# Reading an antibody interface on RelE

The surface our binder covers is mostly helical, with a stretch of strand and the chain's amino terminus alongside, and it mixes hydrophobic side chains with acidic ones. It belongs to the addiction module toxin RelE from an unclassified Nostoc.

Target sequence: MYKIEFSPKAERAFSKLSELVREKITLKIDNLTFDPRPPGVKKLKGGKNQYRIRVENYRILYTIEDSILLILIVDLGDRKEIYKNM

Starting antibody Fv: VH: EVQLVESGAEVKKPGASVKVSCKASGYNFLLYYIHWVRQAPGQRLEWMGWISPSIGVTKYSQKFQDRVTITRDTSASTAYMELSSLRSEDTAIYYCARMPGLVQRVLGLGSGSVLDYWGQGTLVTVSS VL: QSALTQPASVSGSPGQSITISCTGTSSDVEYLDYLSWFQQHPGKAPKLMLYDVSKRPSGVSSRFSGSKSGNTASLTISGLQAEDEADYYCSSYVDDGVIVFGGGTKLTVL

Computed backbone of the complex, before any changes:
């Protein structure tokens, strides 16, 4: 079972979400502990073992470190906000 | 208000099976693991296993893994524990209890990573 | 292998303070950061009194406090009252959501 950590950026973004959206994102992230590469995931280019999953109009960006069973939630937010900093 | 309501007491013969239900209300059933814990008369609490209601993944205590099956019905917000090949030593009160998922725990939301709400308990008596 | 050891019984008089210990093995010191305490009256389900060693859920009296030193966690009940007479269990969350319970401590109020 994978462990979950949040970056400070992802934690701040999570705290700004409505309660309903937080519940949906929470459920999606909790399920990553059992399957870190679920159906519908996209592996991002750039060789950093970085992934994106979707929840409605929101995106969750994360990395997987399989050797220590760790998932790091790097960023999350509305599609516009996620890509703004790229 | 958060509630976990278990099914009524059962009397069984050795070799039979029992299935206890645990109906959740007052919270989002999918966000909390359901654990099953039993207590024989005058004995300590004994952990049996858990289920993640959203995807149905389970973990069982090594002691019970050959005889216990934990399931759920998400549309009914209900978890089930079935114990087969009953013996007299399986006479106990069977509890369900909830525990937050990892995101709530990691972010320090709610009550943390604990069994914060319990069912009232289901007495299962196994007698010949 | 995770194990939690509690004394079988403790006693005290009304108004006194008492402490119940919960000792893990030395290899389990990290898991004691997730230690909880439960109170159980006869015929009732356990009630959460403390979690993460020392945090109280809403509605639990400040007479109940918790601490940890090394591989031993402690539940302290100050101003002991008759209704505190119950069984007390420590428990810890370990790898993959496995729960370990201590053997329980019967508290008698004299």
């Amino acid at each position: 079972m994978y462990k979950i950590e949040f970056s400070p950026k992802a934690e701040r973004a999570f705290s700004k979400l409505s309660e309903l959206v937080r519940e949906k994102i929470t459920l999606k992230i909790d399920n990553l502990t059992f399957d870190p590469r679920p159906p519908g995931v996209k592996k991002l280019k750039g060789g950093k073992n970085q992934y994106r999953i979707r929840v409605e109009n929101y995106r969750i960006l994360y990395t997987i470190e399989d050797s220590i069973l760790l998932i790091l939630i790097v960023d999350l937010g509305d599609r516009k906000e996620i890509y703004k900093n790229m | 208000e958060v509630q976990l309501v278990e099914s009524g007491a059962e009397v069984k013969k050795p070799g039979a099976s029992v299935k206890v239900s645990c109906k959740a209300s007052g919270y989002n059933f999918l966000l909390y693991y359901i654990h099953w814990v039993r207590q024989a008369p005058g004995q300590r609490l004994e952990w049996m296993g858990w289920i993640s209601p959203s995807i149905g993944v389970t973990k069982y205590s090594q002691k019970f893994q050959d005889r216990v099956t934990i399931t759920r019905d998400t549309s009914a917000s209900t978890a089930y524990m079935e114990l087969s090949s009953l013996r007299s030593e399986d006479t106990a009160i069977y509890y369900c209890a909830r525990m937050p998922g990892l995101v709530q725990r990691v972010l320090g939301l709610g009550s943390g990573s604990v069994l914060d709400y319990w069912g009232q308990g289901t007495l299962v008596t196994v007698s010949s | 292998q995770s194990a939690l050891t509690q004394p079988a019984s403790v006693s005290g008089s009304p108004g006194q303070s008492i402490t119940i210990s919960c000792t893990g093995t030395s290899s389990d010191v990290e898991y004691l950061d997730y230690l909880s305490w439960f109170q159980q009256h006869p015929g009732k389900a356990p009630k959460l009194m403390l979690y993460d060693v020392s945090k109280r859920p809403s509605g639990v009296s400040s007479r109940f406090s918790g601490s940890k030193s090394g591989n031993t966690a402690s539940l302290t009940i100050s101003g002991l009252q008759a209704e505190d007479e119950a069984d007390y269990y420590c428990s810890s969350y370990v790898d993959d959501g496995v729960i370990v319970f201590g053997g329980g401590t019967k508290l008698t109020v004299l």

Every structure and binding effect here is computed, not measured. The prefixes H: and L: mark the binder's heavy and light chains, each numbered sequentially, and unprefixed residues are the target's.

At the start, CDR-H1 lies along Glu23, Thr26 and Leu27, CDR-H2 gathers around Phe34, and CDR-H3 reaches across Phe6, Phe14 and Asp30. Each trial modifies the best design so far and is compared with it.

## Trial 1: H:N28L + H:S52D

This pair is predicted to bind much more weakly. H:Asn28 in CDR-H1 hydrogen-bonds to Glu23, which leucine cannot do, and aspartate puts a charge where H:Ser52 in CDR-H2 rests against Phe34. Either could be costly, but the variant has no reliable pose to inspect. We keep the starting design.

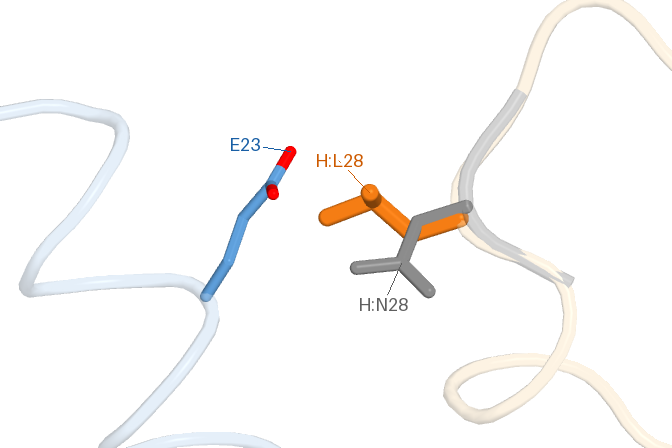
H:N28L near Glu23, laid onto the earlier design's pose, with the old side chain gray, the new one orange and target residues blue. Each close-up shows one of several predicted models, with close polar atoms joined by dashes; the text counts only contacts that most of the models share.

## Trial 2: H:Y33N + H:V103L

These substitutions bring a large predicted loss and are dropped. H:Tyr33 only grazes Met1, Thr33 and Phe34. H:Val103 in CDR-H3, however, nestles among Phe6, Phe14, Thr26, Ile29 and Asp30, and its backbone hydrogen-bonds to Asp30. Leucine may be too long for that space, though the variant's placement is too uncertain to tell.

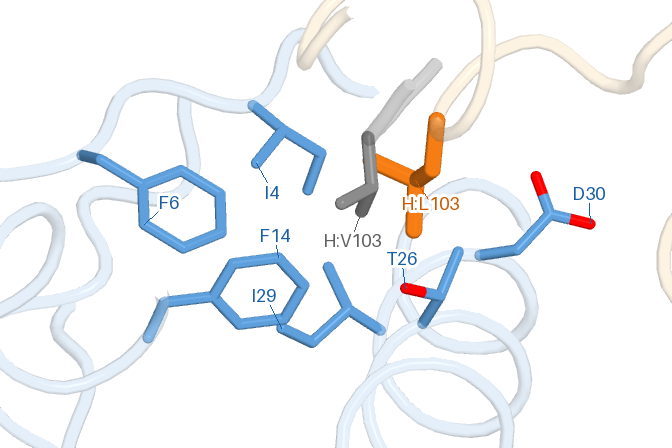
H:V103L with Ile4, Phe6, Phe14, Thr26, Ile29 and Asp30.

## Trial 3: H:N28K + H:I55F

The variant is inferior by the score, so we leave it behind. Locally it looks attractive: H:Lys28 replaces the hydrogen bond to Glu23 with a salt bridge, and H:Phe55 keeps isoleucine's contact with Phe34 while adding Asn31. Elsewhere H:Leu102 gains Lys3 but loses Thr33, H:Leu31 loses Glu23, and H:Val103 loses Phe14. The larger side chains may shift the binder at the expense of existing packing.

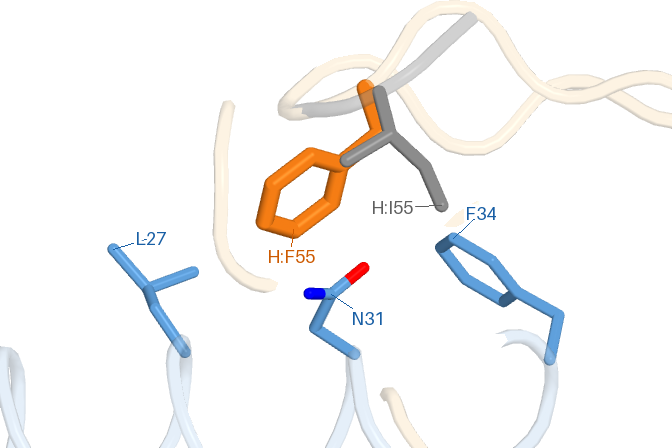
H:I55F beside Leu27, Asn31 and Phe34.

## Trial 4: H:L31E + H:S52V

This combination is computed to be strongly unfavorable and is not kept. H:Leu31 in CDR-H1 lies against Glu23, Thr26 and Leu27, so glutamate would trade hydrophobic packing for a negative charge near another. Valine adds a branch next to Phe34. With no dependable model of the complex, both explanations remain inferences.

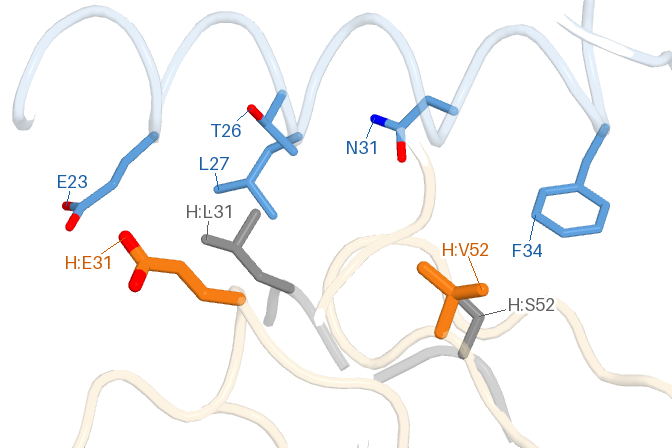
H:L31E + H:S52V with Glu23, Thr26, Leu27, Asn31 and Phe34.

## Trial 5: H:L109G + L:L32R

This variant is predicted to bind more tightly and becomes the best design so far. H:Leu109 in CDR-H3 only brushes Phe14, and glycine makes no lasting contact. Neither does leucine or arginine at L:32 in CDR-L1. H:Leu102 picks up Lys3, but the contacts do little to explain the gain. Perhaps glycine lets the loop settle differently.

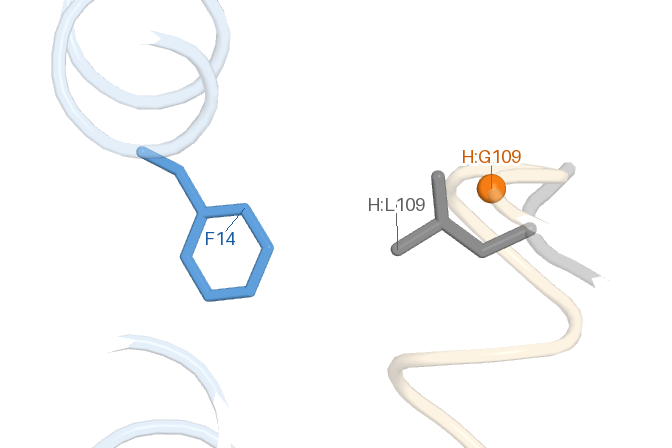
H:L109G near Phe14.

## Trial 6: H:L31D + H:L102I

Here we see a steep predicted loss, and neither substitution survives. Aspartate would bring acid toward Glu23 and remove H:Leu31's packing on Thr26 and Leu27. H:Leu102 touches Lys3 and Ile4 and makes a backbone hydrogen bond to Asp30, an arrangement that isoleucine's branching might disturb. No convincing pose emerges to separate these possibilities.

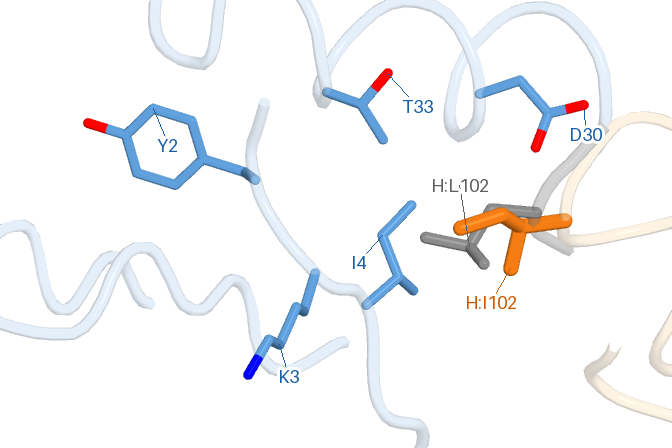
H:L102I laid onto the earlier design's pose, with Tyr2, Lys3, Ile4, Asp30 and Thr33.

## Trial 7: H:S52A + H:V57K

The pair gives a predicted gain, and we carry both forward. These CDR-H2 positions contact Phe34 before and after, while H:Val106 newly reaches Ile4. Alanine may suit the aromatic ring better than a hydroxyl does, and lysine can pack with its hydrocarbon stem while leaving its charge in water. We cannot credit either alone.

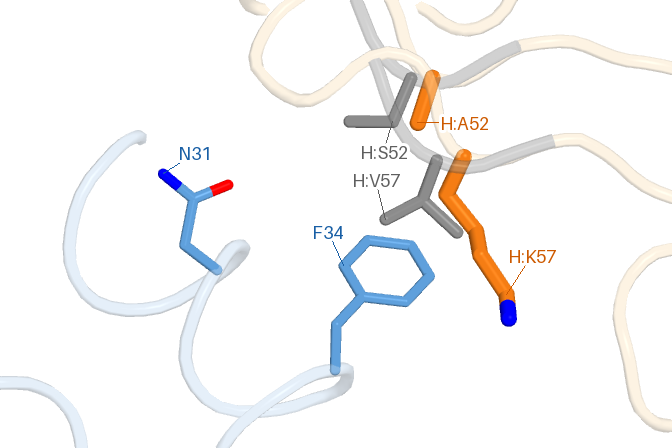
H:S52A + H:V57K beside Asn31 and Phe34.

## Trial 8: H:S54T + H:V103P

By the score this design is far inferior, and it is discarded. H:Ser54 in CDR-H2 hydrogen-bonds to Asn31, something threonine could in principle preserve. Proline, lacking an amide hydrogen, cannot donate a backbone hydrogen bond to Asp30 and might also distort H:Val103's hydrophobic fit. That is a plausible cause, although the variant cannot be placed with confidence.

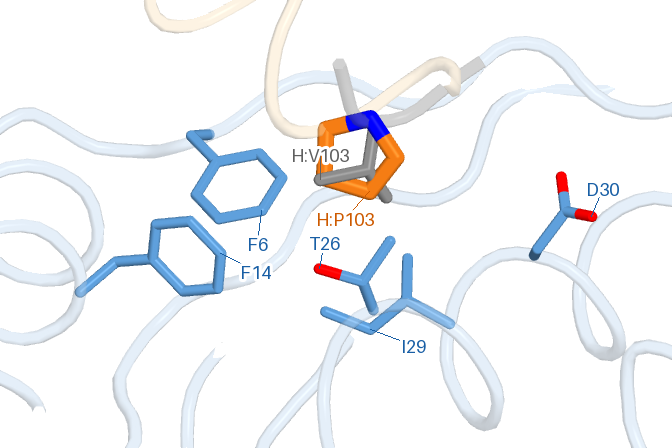
H:V103P among Phe6, Phe14, Thr26, Ile29 and Asp30.

## Trial 9: H:L31T + L:Y93R

Much weaker binding is predicted, so the best design so far stands. H:Thr31 retains Leu27 but gives up leucine's contacts with Glu23 and Thr26. In CDR-L3, arginine loses the faint touch of L:Tyr93 on Met1. Threonine is uncharged, which suggests that position H:31 needs leucine's reach as well as freedom from charge repulsion.

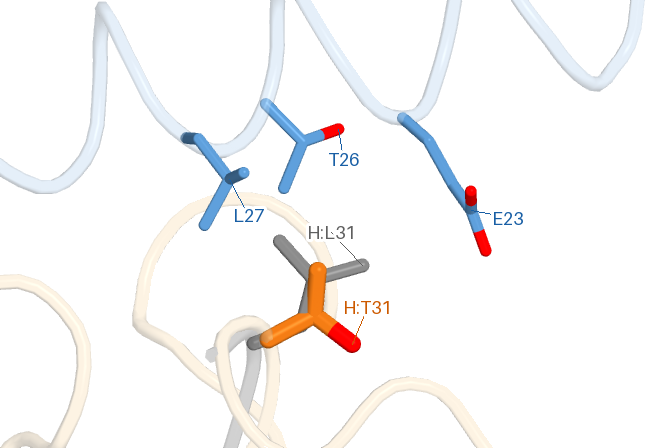
H:L31T with Glu23, Thr26 and Leu27.

## Trial 10: H:L30F + H:V103F

These two phenylalanines are computed to be highly unfavorable and are set aside. H:Leu30 in CDR-H1 rests on Leu27, while H:Val103 fills the hollow by Phe6, Phe14 and Ile29. Both sites stay hydrophobic, yet no trustworthy pose results. A rigid ring may simply be too large at one or both.

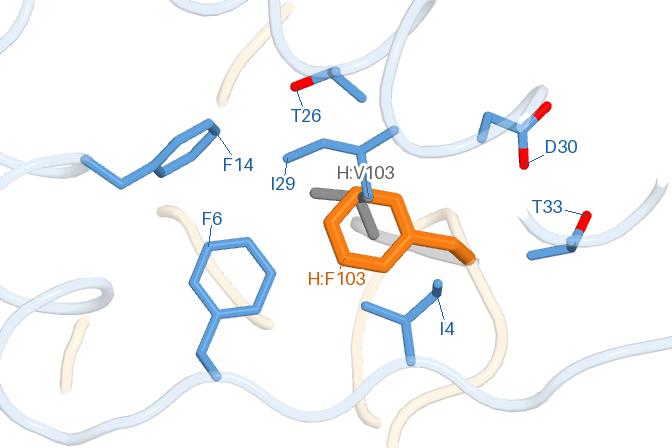
H:V103F with Ile4, Phe6, Phe14, Thr26, Ile29, Asp30 and Thr33.

## Trial 11: H:L102G + H:L107S

The result is a predicted loss, and both leucines stay. H:Gly102 preserves the backbone bond to Asp30 but sheds the packing on Lys3, Ile4 and Thr33. H:Ser107 keeps Phe14 and loses Phe6 and Glu11. H:Val106 now touches Phe6 and the H:Gly108 backbone bonds to Glu11, but these apparently cannot make up for the hydrophobic surface removed from CDR-H3.

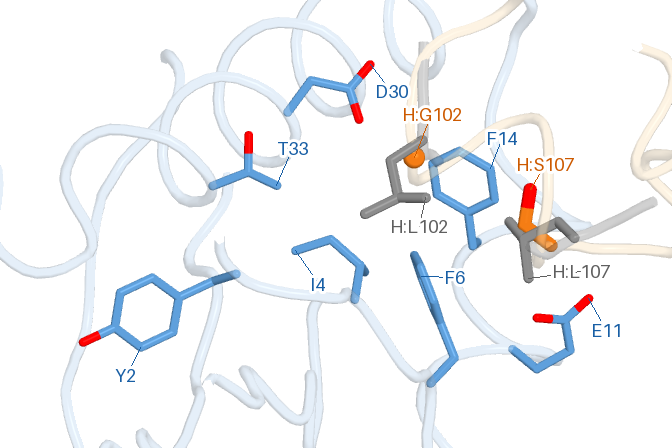
H:L102G + H:L107S with Ile4, Phe6, Glu11, Phe14, Asp30 and Thr33.

## Trial 12: H:L30I + H:V103Y

This variant is predicted to bind far more weakly and goes no further. Isoleucine changes the shape that H:Leu30 presents to Leu27. Tyrosine asks the hydrophobic hollow around H:Val103 to accept a ring and a hydroxyl. The pose is unresolved, but crowding would fit what we saw with leucine and phenylalanine there.

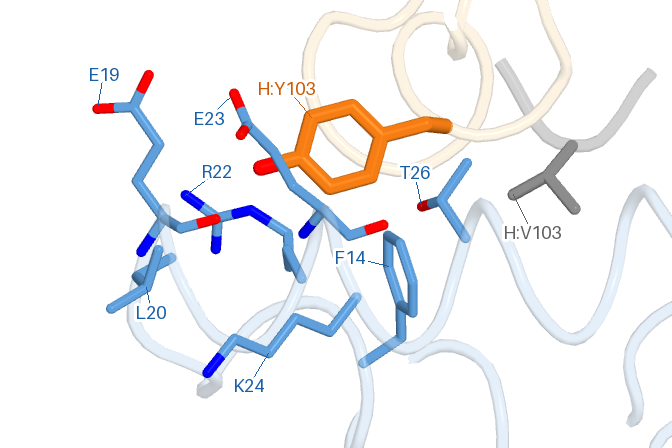
H:V103Y laid onto the earlier design's pose, with Phe14, Glu19, Leu20, Arg22, Glu23 and Thr26.

## Trial 13: H:A52N + L:E30R

Predicted binding is essentially unchanged, so we retain the best design so far. H:Asn52 meets Phe34 as alanine did, while H:Val106 loses Ile4. Neither glutamate nor arginine at L:30 in CDR-L1 engages the target steadily. Unless the effects cancel, H:52 tolerates a modest neutral polar side chain, and this charge reversal matters little.

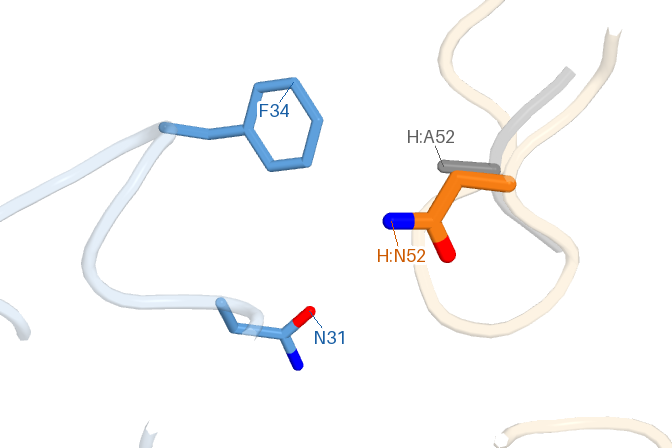
H:A52N beside Asn31 and Phe34.

## Trial 14: H:L30W + H:Y33S

A large predicted loss rules this pair out. Tryptophan contacts Leu27 as H:Leu30 did, gaining no new partner for its bulk. Serine gives up H:Tyr33's glancing contacts with Met1 and Phe34. Those changes seem too small to explain the outcome; the tyrosine may also support the neighboring loops.

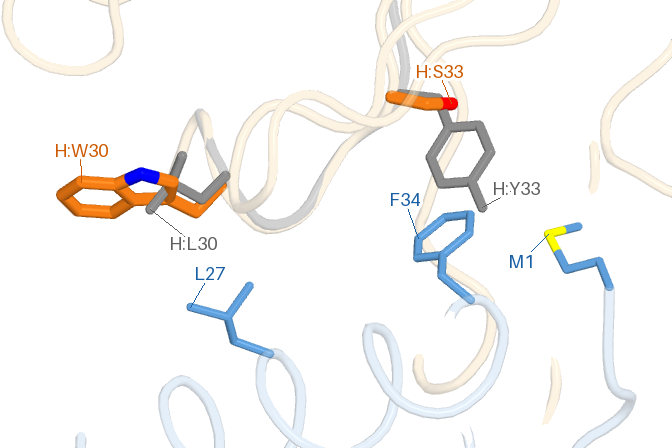
H:L30W + H:Y33S with Met1, Leu27 and Phe34.

## Trial 15: H:L30S + H:L31F

The design is markedly inferior by the score and is not adopted. Both original leucines pack against Leu27, and H:Leu31 also covers Glu23 and Thr26. Serine removes hydrophobic surface, while phenylalanine adds a flat, bulky ring. Without a credible pose, we can only infer that this stretch of helix is sensitive to shape.

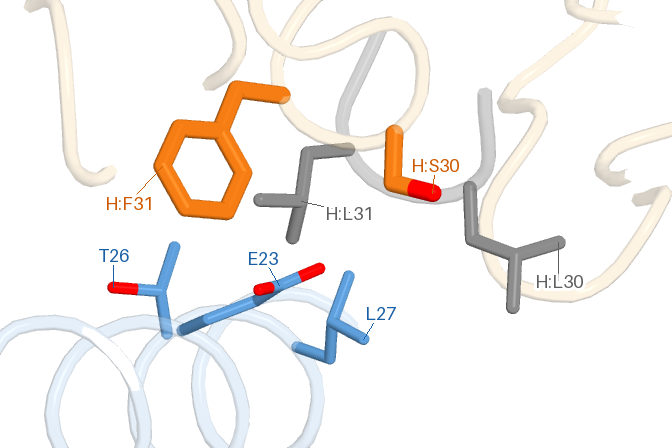
H:L30S + H:L31F with Glu23, Thr26 and Leu27.

## Trial 16: H:V106F + L:D96L

These substitutions are computed to be very unfavorable, and we drop them. In CDR-H3, H:Phe106 contacts Glu5 and Phe6 in place of valine's Ile4. In CDR-L3, leucine loses L:Asp96's marginal contact with Met1. The ring may displace its loop, but the contacts alone do not account for so large a loss.

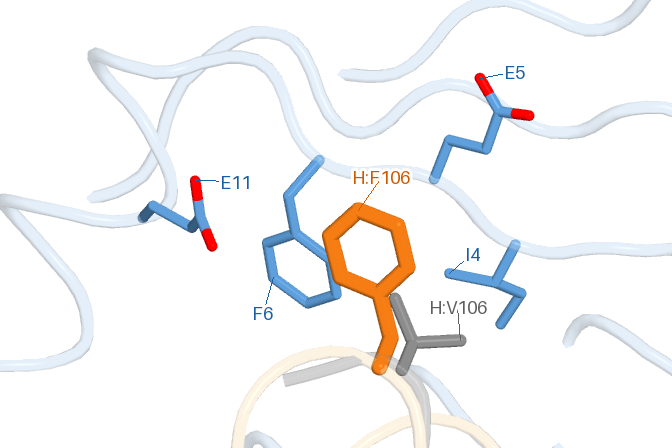
H:V106F with Ile4, Glu5, Phe6 and Glu11.

## Trial 17: H:M99T + H:L102P

Tighter binding is predicted, making this the best design so far. Neither methionine nor threonine at H:99 in CDR-H3 holds a target contact. H:Pro102 packs against Asp30 and Thr33, giving up leucine's contacts with Lys3 and Ile4 and its backbone hydrogen bond, and H:Val106 loses Ile4. Proline may compensate by stiffening the loop beside H:Val103, though threonine could contribute indirectly too.

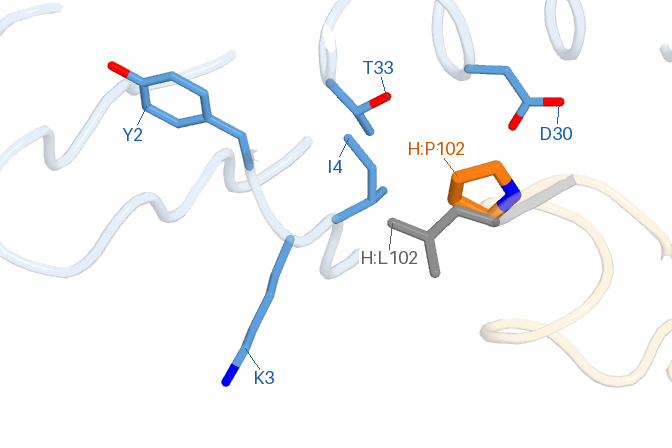
H:L102P with Tyr2, Lys3, Ile4, Asp30 and Thr33.

## Trial 18: H:Y33M + H:L107Q

This variant is predicted to bind more weakly and is not kept. H:Tyr33 by now packs against Phe34, a contact methionine loses. H:Gln107 keeps Phe14 and turns leucine's packing on Glu11 into a hydrogen bond, but loses Phe6. L:Asp96 also bonds to the Met1 backbone. The new polar contacts seem a poor exchange for packing against aromatic rings.

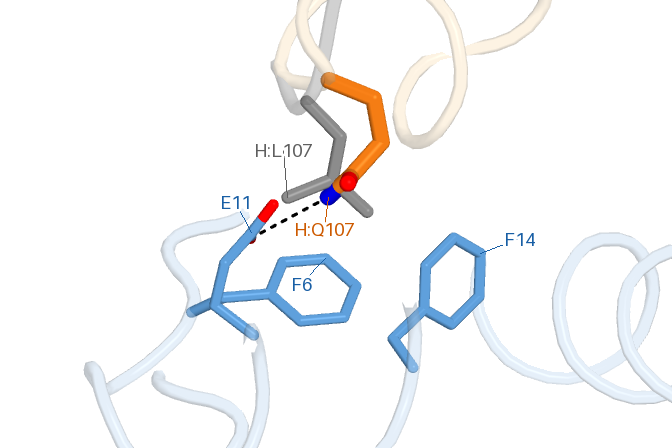
H:L107Q with Phe6, Glu11 and Phe14.

## What this target wants

The best design overall comes from trial 17 and carries H:S52A + H:V57K + H:M99T + H:L102P + H:L109G + L:L32R. It is predicted to bind much more tightly than the start, with a confidently modelled interface.

Final sequence: VH: EVQLVESGAEVKKPGASVKVSCKASGYNFLLYYIHWVRQAPGQRLEWMGWIAPSIGKTKYSQKFQDRVTITRDTSASTAYMELSSLRSEDTAIYYCARTPGPVQRVLGGGSGSVLDYWGQGTLVTVSS VL: QSALTQPASVSGSPGQSITISCTGTSSDVEYRDYLSWFQQHPGKAPKLMLYDVSKRPSGVSSRFSGSKSGNTASLTISGLQAEDEADYYCSSYVDDGVIVFGGGTKLTVL

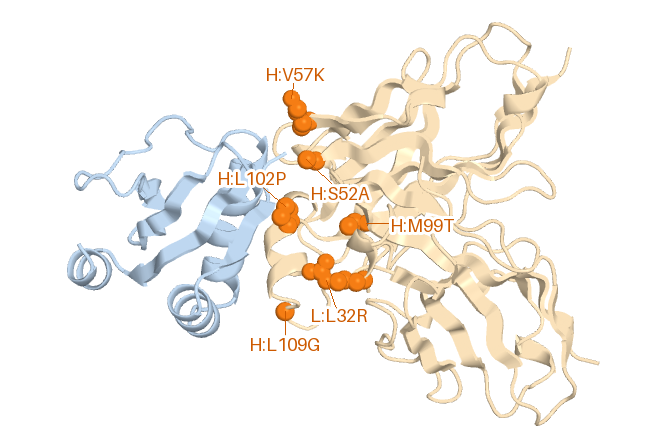
The final complex, with the target pale blue, the binder pale orange and side chains that differ from the start as orange spheres.

Because substitutions came in pairs, preferences at single positions are inferences. In CDR-H3, the predictions favor compact H:Val103 among Phe6, Phe14, Thr26 and Ile29, with its backbone bonded to Asp30. They favor hydrophobic H:Leu107 across Phe6 and Phe14, and H:Pro102 against Asp30 and Thr33.

In CDR-H1, they favor leucines at H:30 and H:31 over Leu27, with H:Asn28 bonded to Glu23. Around Phe34, the favored arrangement is aromatic H:Tyr33 and H:Trp50, aliphatic H:Ile55, the stem of H:Lys57, and a small neutral residue at H:52, with H:Ser54 bonded to Asn31 nearby.

The predictions argue against larger side chains or proline at H:103, acids or changes of shape at H:31, replacing H:Leu30 or H:Tyr33, and polar residues at H:107. They favor preserving this close hydrophobic fit over trading it for an extra hydrogen bond or salt bridge, and making adjustments around its edges.